User: The target is a tail fiber assembly protein.

Target sequence: MKQIYKYDNEMNYVPYGNMIINDGDNIPEGYTDIPPVNPDGSGMYKPVFDKDKSVWRETATQEYIDSLQPPPPEPSELDILSEKVADIYYMIAIGG

Starting minibinder sequence: DHVYISKNELRQILRDLDKGMANFMVPYSKDGKPKIANMLVKRDGDDIYLFHAGRIFRVESPDSLLDAIKDAIAEVN

Computed backbone of the complex, before any changes:
């Protein structure tokens, strides 16, 4: 099985159009098996496919990317507990 | 480095997976910078597979999907 990625008539990536095919299947028109990812593995924000070179190009501006704010991180309950345990061990050590 | 997926979004992914597959986007941060991961999770008989960045990851059960998402991001990114 492999994932294939959809692009439209303007070569823009269609993020919810992806599908899975068997490794021996022909790739349908309008799809590629090249992931729309940056060199670091992260997804491109506005990928445009270059059919001649078989590559995706990021067309999102840096301003657009910088304007995205992830939701505030959820503190891990485990991380919070681990910090409290470390604090307790430190107090025991200096108290002795 | 954090992976941001709400409980409501995870429930929707699992509902779509029960129908066969789910396409979804996972926001995450790395080194203080916003990033995204476009993923697909699919049933194949009794098996569940997660697809990320051209890689395939086995998901042992629907209950482990969130952990599998985090592991896939950590391995690729």
């Amino acid at each position: 099985m492999k994932q294939i990625y959809k692009y439209d008539n303007e070569m823009n990536y269609v993020p919810y159009g992806n599908m899975i095919i068997n490794d021996g299947d022909n790739i349908p028109e309008g799809y590629t098996d090249i992931p729309p990812v940056n060199p670091d593995g992260s997804g491109m924000y506005k990928p445009v496919f270059d059919k001649d070179k078989s590559v995706w190009r990021e067309t999102a501006t840096q301003e657009y990317i910088d304007s995205l704010q992830p939701p505030p991180p959820e503190p891990s309950e485990l991380d919070i507990l681990s910090e409290k345990v470390a604090d307790i061990y430190y107090m025991i050590a200096i108290g002795g | 480095d954090h992976v941001y997926i709400s409980k409501n979004e995870l429930r929707q992914i699992l509902r779509d997976l029960d129908k066969g597959m789910a396409n979804f986007m996972v926001p995450y941060s790395k080194d203080g910078k916003p990033k995204i991961a476009n993923m697909l999770v699919k049933r194949d008989g009794d098996d569940i597979y997660l697809f990320h960045a051209g890689r395939i990851f086995r998901v042992e059960s629907p209950d482990s999907l969130l952990d599998a998402i985090k592991d896939a991001i950590a391995e690729v990114n």

Expert: All structures and binding changes here are a computational model's predictions, not experimental observations.

User: The first trial mutates the binder with Ile36→Asn. What happens?

Expert: It scores below the starting design, which remains the working design. Ile36, on the binder's third strand, forms a backbone hydrogen bond with target Gly43 and rests against Gly43 and Tyr45. The variant has no reliable pose, but polar asparagine probably suits that aromatic surface less well.

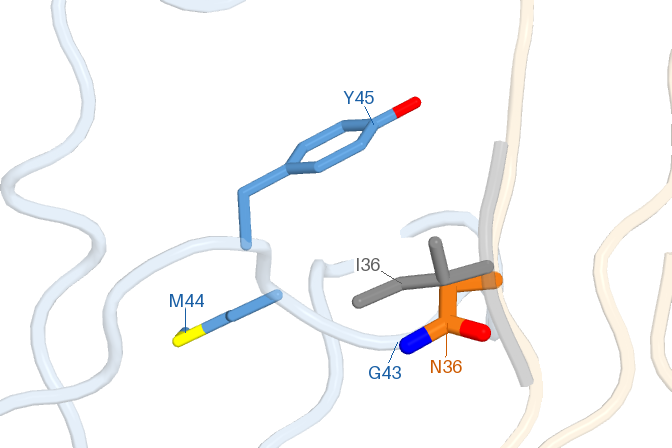
Ile36→Asn beside target Gly43, Met44 and Tyr45, with the old side chain gray, the new one orange and target residues blue. These views use one predicted model apiece and draw its polar contacts as dashes; the text counts only contacts that most of the models share.

User: What about Ala53→Gly?

Expert: That ranks worse and is dropped. This loop alanine only grazes target Tyr5, Pro35, Val37 and Gly41. Glycine may loosen the loop, though the model cannot place the variant confidently.

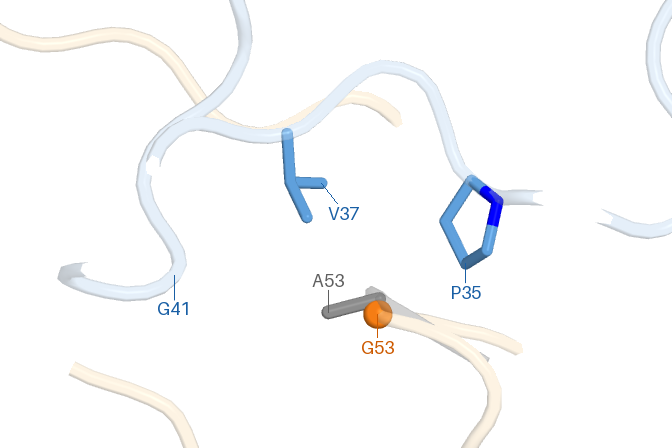
Ala53→Gly, laid onto the earlier pose, near target Pro35, Val37 and Gly41.

User: How does Arg15→Lys/His52→Tyr fare?

Expert: The pair is computed to be unfavorable. Binder Arg15, in the first helix, has no steady target contact, and His52, on the fourth strand, just brushes target Gly41. Those contacts don't explain the decline, and the new pose is uncertain.

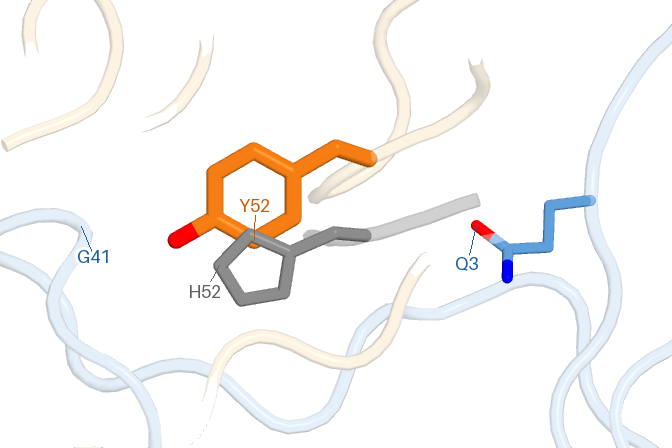
His52→Tyr near target Gln3 and Gly41.

User: And Tyr4→Gln/Tyr28→Glu?

Expert: It scores below the working design, with no dependable pose. On the binder's first strand, Tyr4 lies against target Pro70, Pro71 and Pro72, while Tyr28 on the second skims target Ser42. Aromatic rings pair well with prolines, so losing that packing could matter, but either mutation may be responsible.

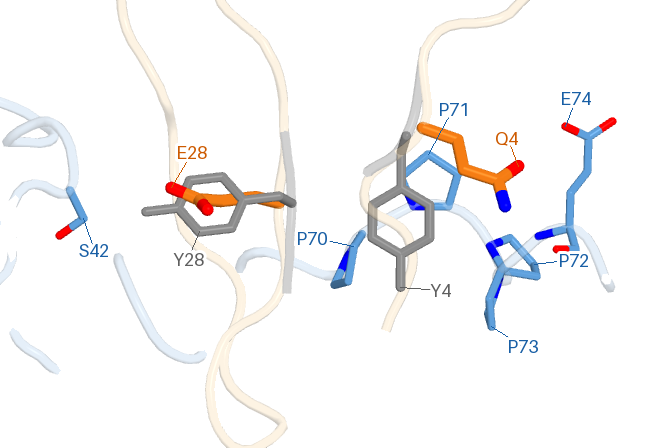
Tyr4→Gln/Tyr28→Glu, laid onto the earlier pose, with target Ser42 and Pro70 through Glu74.

User: What does Tyr4→Pro/Asn38→Lys/Ile56→Lys do?

Expert: It ranks far worse. Binder Tyr4 again loses its ring, and proline can disrupt a strand. Asn38 lightly touched target Tyr13, Gly43 and Met44, and Ile56 grazed target Met1. With three mutations and no trustworthy pose, the cause stays open.

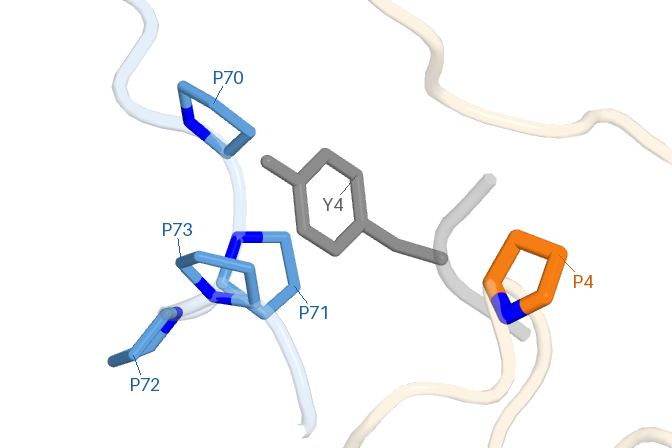
Tyr4→Pro, laid onto the earlier pose, beside target Pro70 through Pro73.

User: How about Gly54→Tyr/Ile56→Lys?

Expert: This ranks better and becomes the working design. In the binder's loop, Gly54 hardly reached target Tyr5 and Pro35, whereas tyrosine packs against Pro35. Lys56, on the fifth strand, only grazes target Met1, as isoleucine did. Hydrogen bonds also appear from binder Asn23 to the target's Tyr16 backbone, and from the binder's Ala53 backbone to target Tyr5. Ring-on-proline packing plausibly helps, although neither mutation is tested alone.

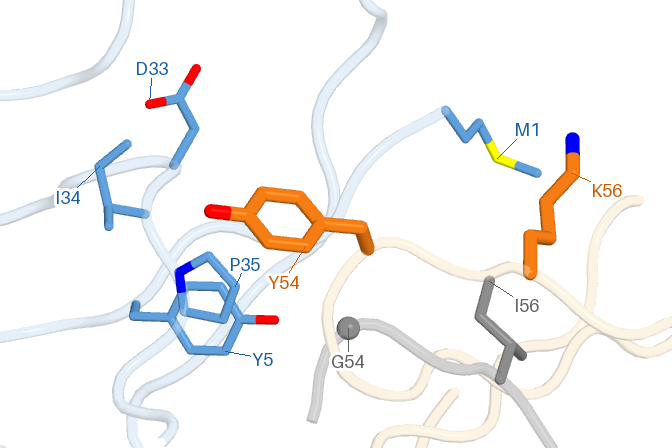
Gly54→Tyr/Ile56→Lys with target Met1, Tyr5, Asp33, Ile34 and Pro35.

User: What comes of Met25→Ile/Lys35→Phe/Tyr54→Glu?

Expert: The combination is computed to be unfavorable, and its pose is unresolved. Binder Met25 lay against target Tyr89 and Ala93, Lys35 formed a salt bridge with target Asp40 and touched Ser42, and Tyr54 covered target Pro35. Phenylalanine cannot make that salt bridge, and glutamate is a poor partner for proline, so several losses may contribute.

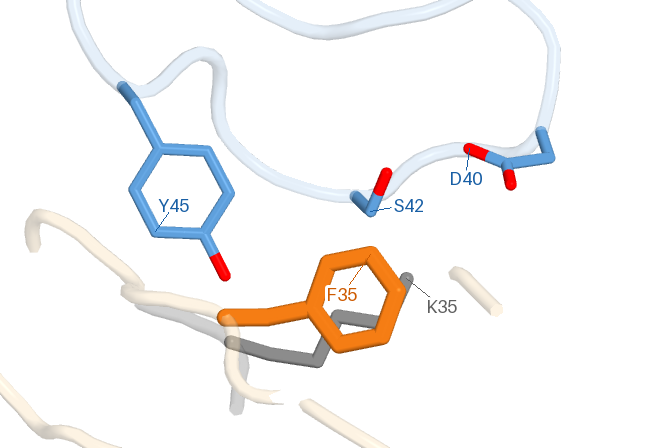
Lys35→Phe near target Asp40, Ser42 and Tyr45.

User: And Tyr4→Gln/Asp44→Asn/Tyr54→Leu?

Expert: That scores far below the working design. Binder Tyr4, now modelled against target Ser82, Val85 and Tyr89, loses its ring, as does Tyr54 at target Pro35. Asp44, which contacted target Met1, loses its charge. Reduced aromatic packing is a reasonable guess, but there is no firm pose to check.

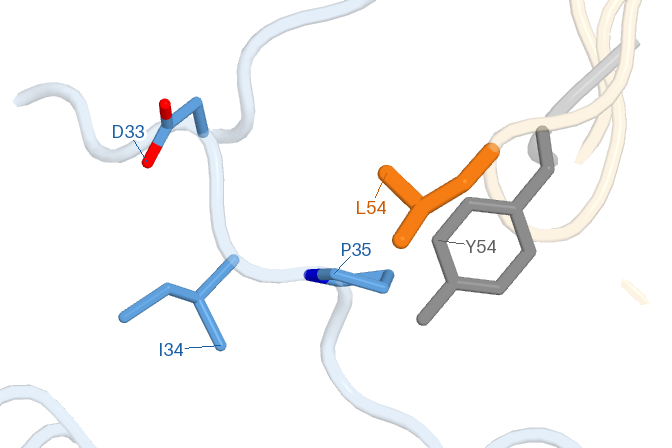
Tyr54→Leu near target Asp33, Ile34 and Pro35.

User: What about Asn38→Ile alone?

Expert: It scores above the working design and is carried forward. On the binder's third strand, asparagine packed against target Tyr13; isoleucine keeps that contact and adds Gly43. Binder Phe51 also picks up target Lys2. A branched, nonpolar side chain probably fits better beside the tyrosine ring, and it suits a strand.

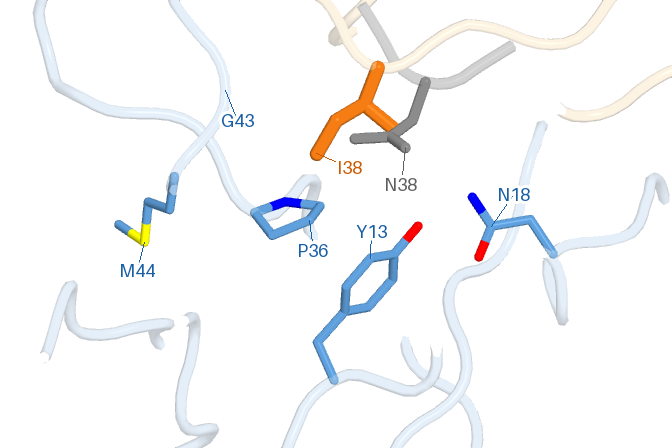
Asn38→Ile among target Tyr13, Asn18, Pro36, Gly43 and Met44.

User: How does Leu40→Thr/Lys70→Glu compare?

Expert: It ranks worse. Binder Leu40 spans target Gln3, Asn18, Met19 and Ile20. Threonine hydrogen-bonds to Gln3 but packs only against Ile20, and binder Phe51 loses target Lys2. Position 70, in the binder's second helix, has no steady target contact either way. The new bond may not repay the lost packing, though the charge reversal could also contribute.

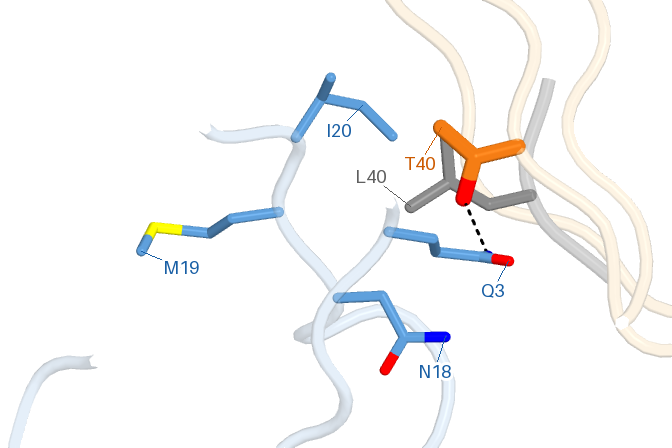
Leu40→Thr with target Gln3, Asn18, Met19 and Ile20.

User: What happens with Val41→Ala/His52→Val?

Expert: The pair is computed to be favorable, and both mutations join the working design. Binder position 41 makes no lasting target contact before or after, while position 52 trades a faint touch on target Gly41 for one on Gln3. These contacts don't account for the gain.

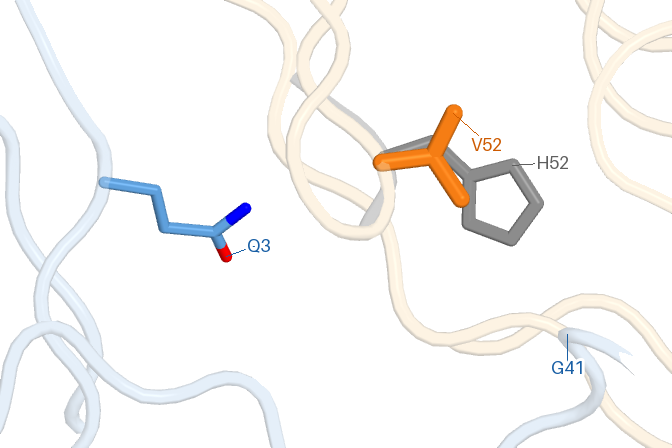
His52→Val near target Gln3 and Gly41.

User: And Ile36→Pro/Tyr54→Gly?

Expert: It ranks far worse. The pose shifts, although binder Pro36 retains the backbone bond to target Gly43 and the packing on Gly43 and Tyr45. Gly54 only skims target Tyr5 and Pro35, and binder Ala53 loses its bond to Tyr5. The weakened loop contacts may be costly, and proline may also strain the strand.

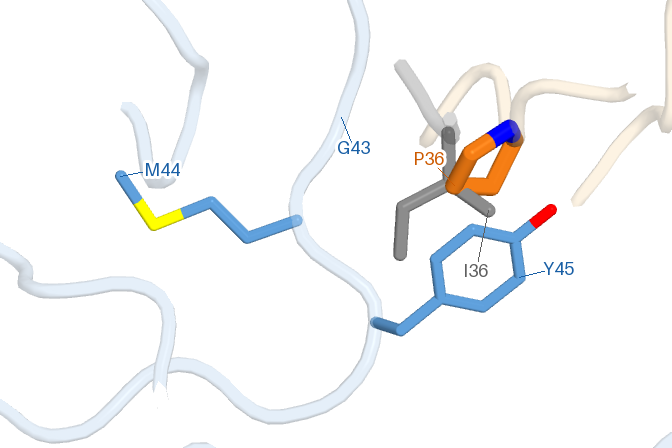
Ile36→Pro beside target Gly43, Met44 and Tyr45.

User: What does Asn23→His/Pro27→Arg/Lys42→Tyr give?

Expert: It scores above the working design and replaces it. On the binder's second strand, His23 preserves asparagine's packing and hydrogen bonds to the backbone at target Tyr16 and Asn18. Pro27 rested on target Pro71, whereas arginine merely brushes Pro70. Tyr42 keeps lysine's contact with target Ile20 and adds Met1, while binder Leu40 loses target Met19 and binder Asp44 loses Met1. A ring across two nonpolar residues could explain the gain, but its share isn't isolated.

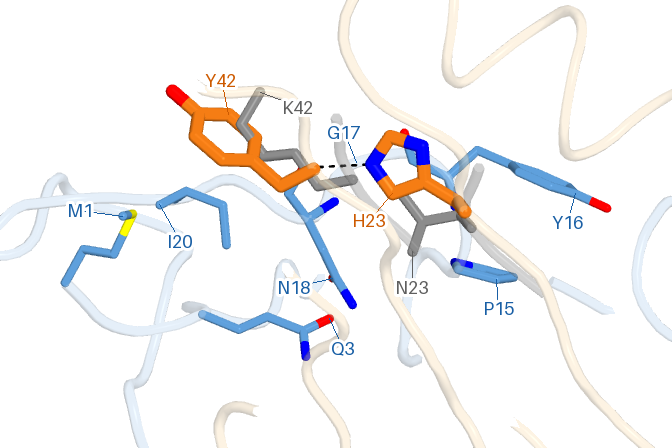
Asn23→His/Lys42→Tyr with target Met1, Gln3, Pro15 through Asn18, and Ile20.

User: How about Leu40→Val?

Expert: The mutation is computed to be unfavorable. Binder Val40 still contacts target Gln3 and Ile20 but no longer reaches Asn18. Threonine lost that contact too, suggesting that leucine's length matters.

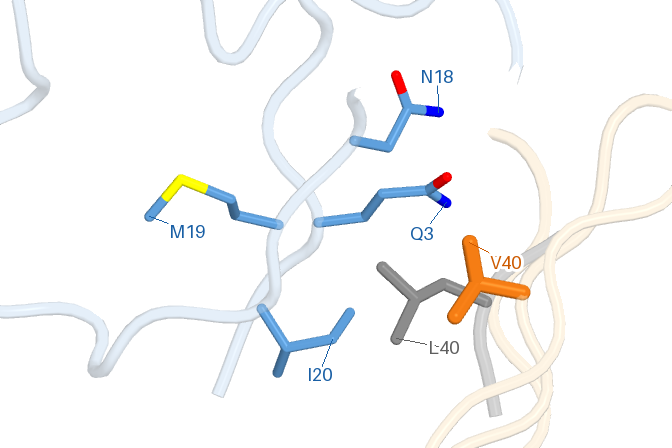
Leu40→Val with target Gln3, Asn18, Met19 and Ile20.

User: And Lys35→Arg?

Expert: It ranks about the same, so lysine stays. Arginine maintains the salt bridge to target Asp40 and the contact with Ser42, although binder Ile38 loses target Gly43. Either positive side chain seems to serve.

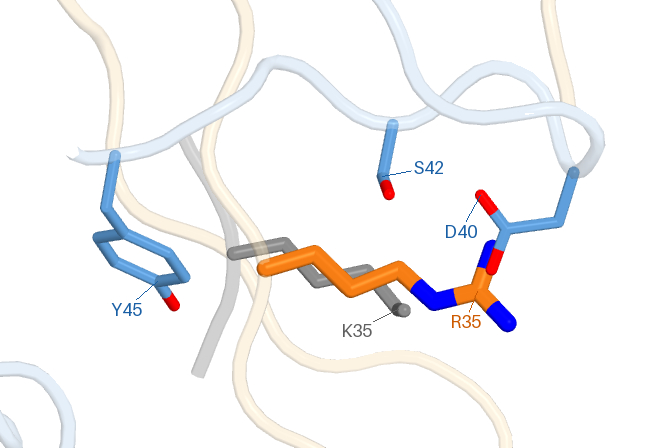
Lys35→Arg near target Asp40, Ser42 and Tyr45.

User: What about Ile36→Pro/Tyr54→Gly on the current working design?

Expert: Again it scores far below, with a shifted pose. Binder Pro36 holds its contacts with target Gly43 and Tyr45, but Gly54 gives up the packing on target Pro35, and binder Ala53 loses its bond to target Tyr5. Binder Asp44 regains target Met1, evidently without compensating. The two mutations' effects remain inseparable.

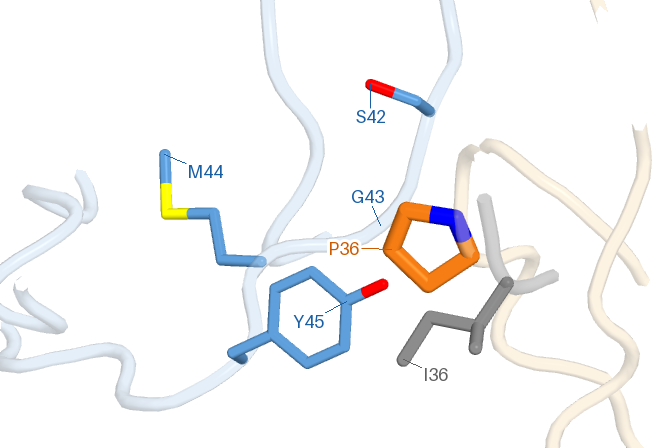
Ile36→Pro beside target Ser42, Gly43, Met44 and Tyr45.

User: Which design is best overall?

Expert: The working design carrying Asn23→His/Pro27→Arg/Asn38→Ile/Val41→Ala/Lys42→Tyr/His52→Val/Gly54→Tyr/Ile56→Lys. It ranks far better than the start, with a confidently predicted interface.

Final sequence: DHVYISKNELRQILRDLDKGMAHFMVRYSKDGKPKIAIMLAYRDGDDIYLFVAYRKFRVESPDSLLDAIKDAIAEVN

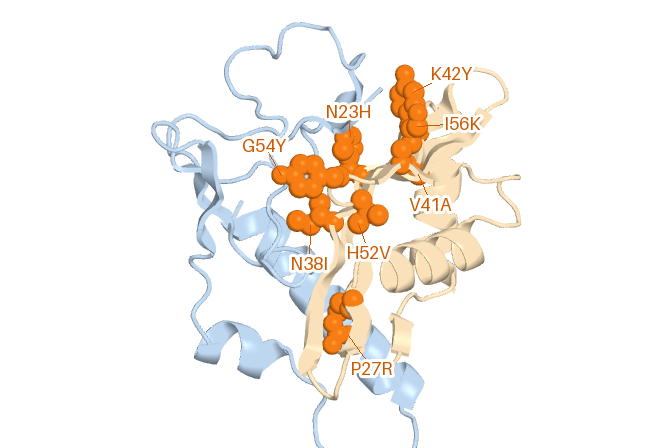
The whole final complex, with the target pale blue, the binder pale orange and side chains that differ from the start as orange spheres.

User: What does this target want from a binder?

Expert: The predictions favor a mostly nonpolar third strand held by backbone hydrogen bonds, from binder Pro34 to target Tyr45 and from Ile36 to target Gly43. Along it, they favor a positive side chain at 35 for target Asp40, isoleucine at 36 and 38 against target Tyr45 and Tyr13, and leucine at 40 to reach target Gln3, Asn18 and Ile20.

Around that strand, the best design uses aromatic residues: binder Tyr42, Tyr49 and Phe51 gather at target Met1, and Tyr54 covers target Pro35. Binder His23 and the Ala53 backbone add hydrogen bonds to target Tyr16, Asn18 and Tyr5.

The predictions disfavor asparagine at binder position 36, shorter side chains at 40 and glycine at 53. Replacing Tyr4 or Tyr54, or putting proline at 36, also fares poorly, though those changes are only seen alongside other mutations.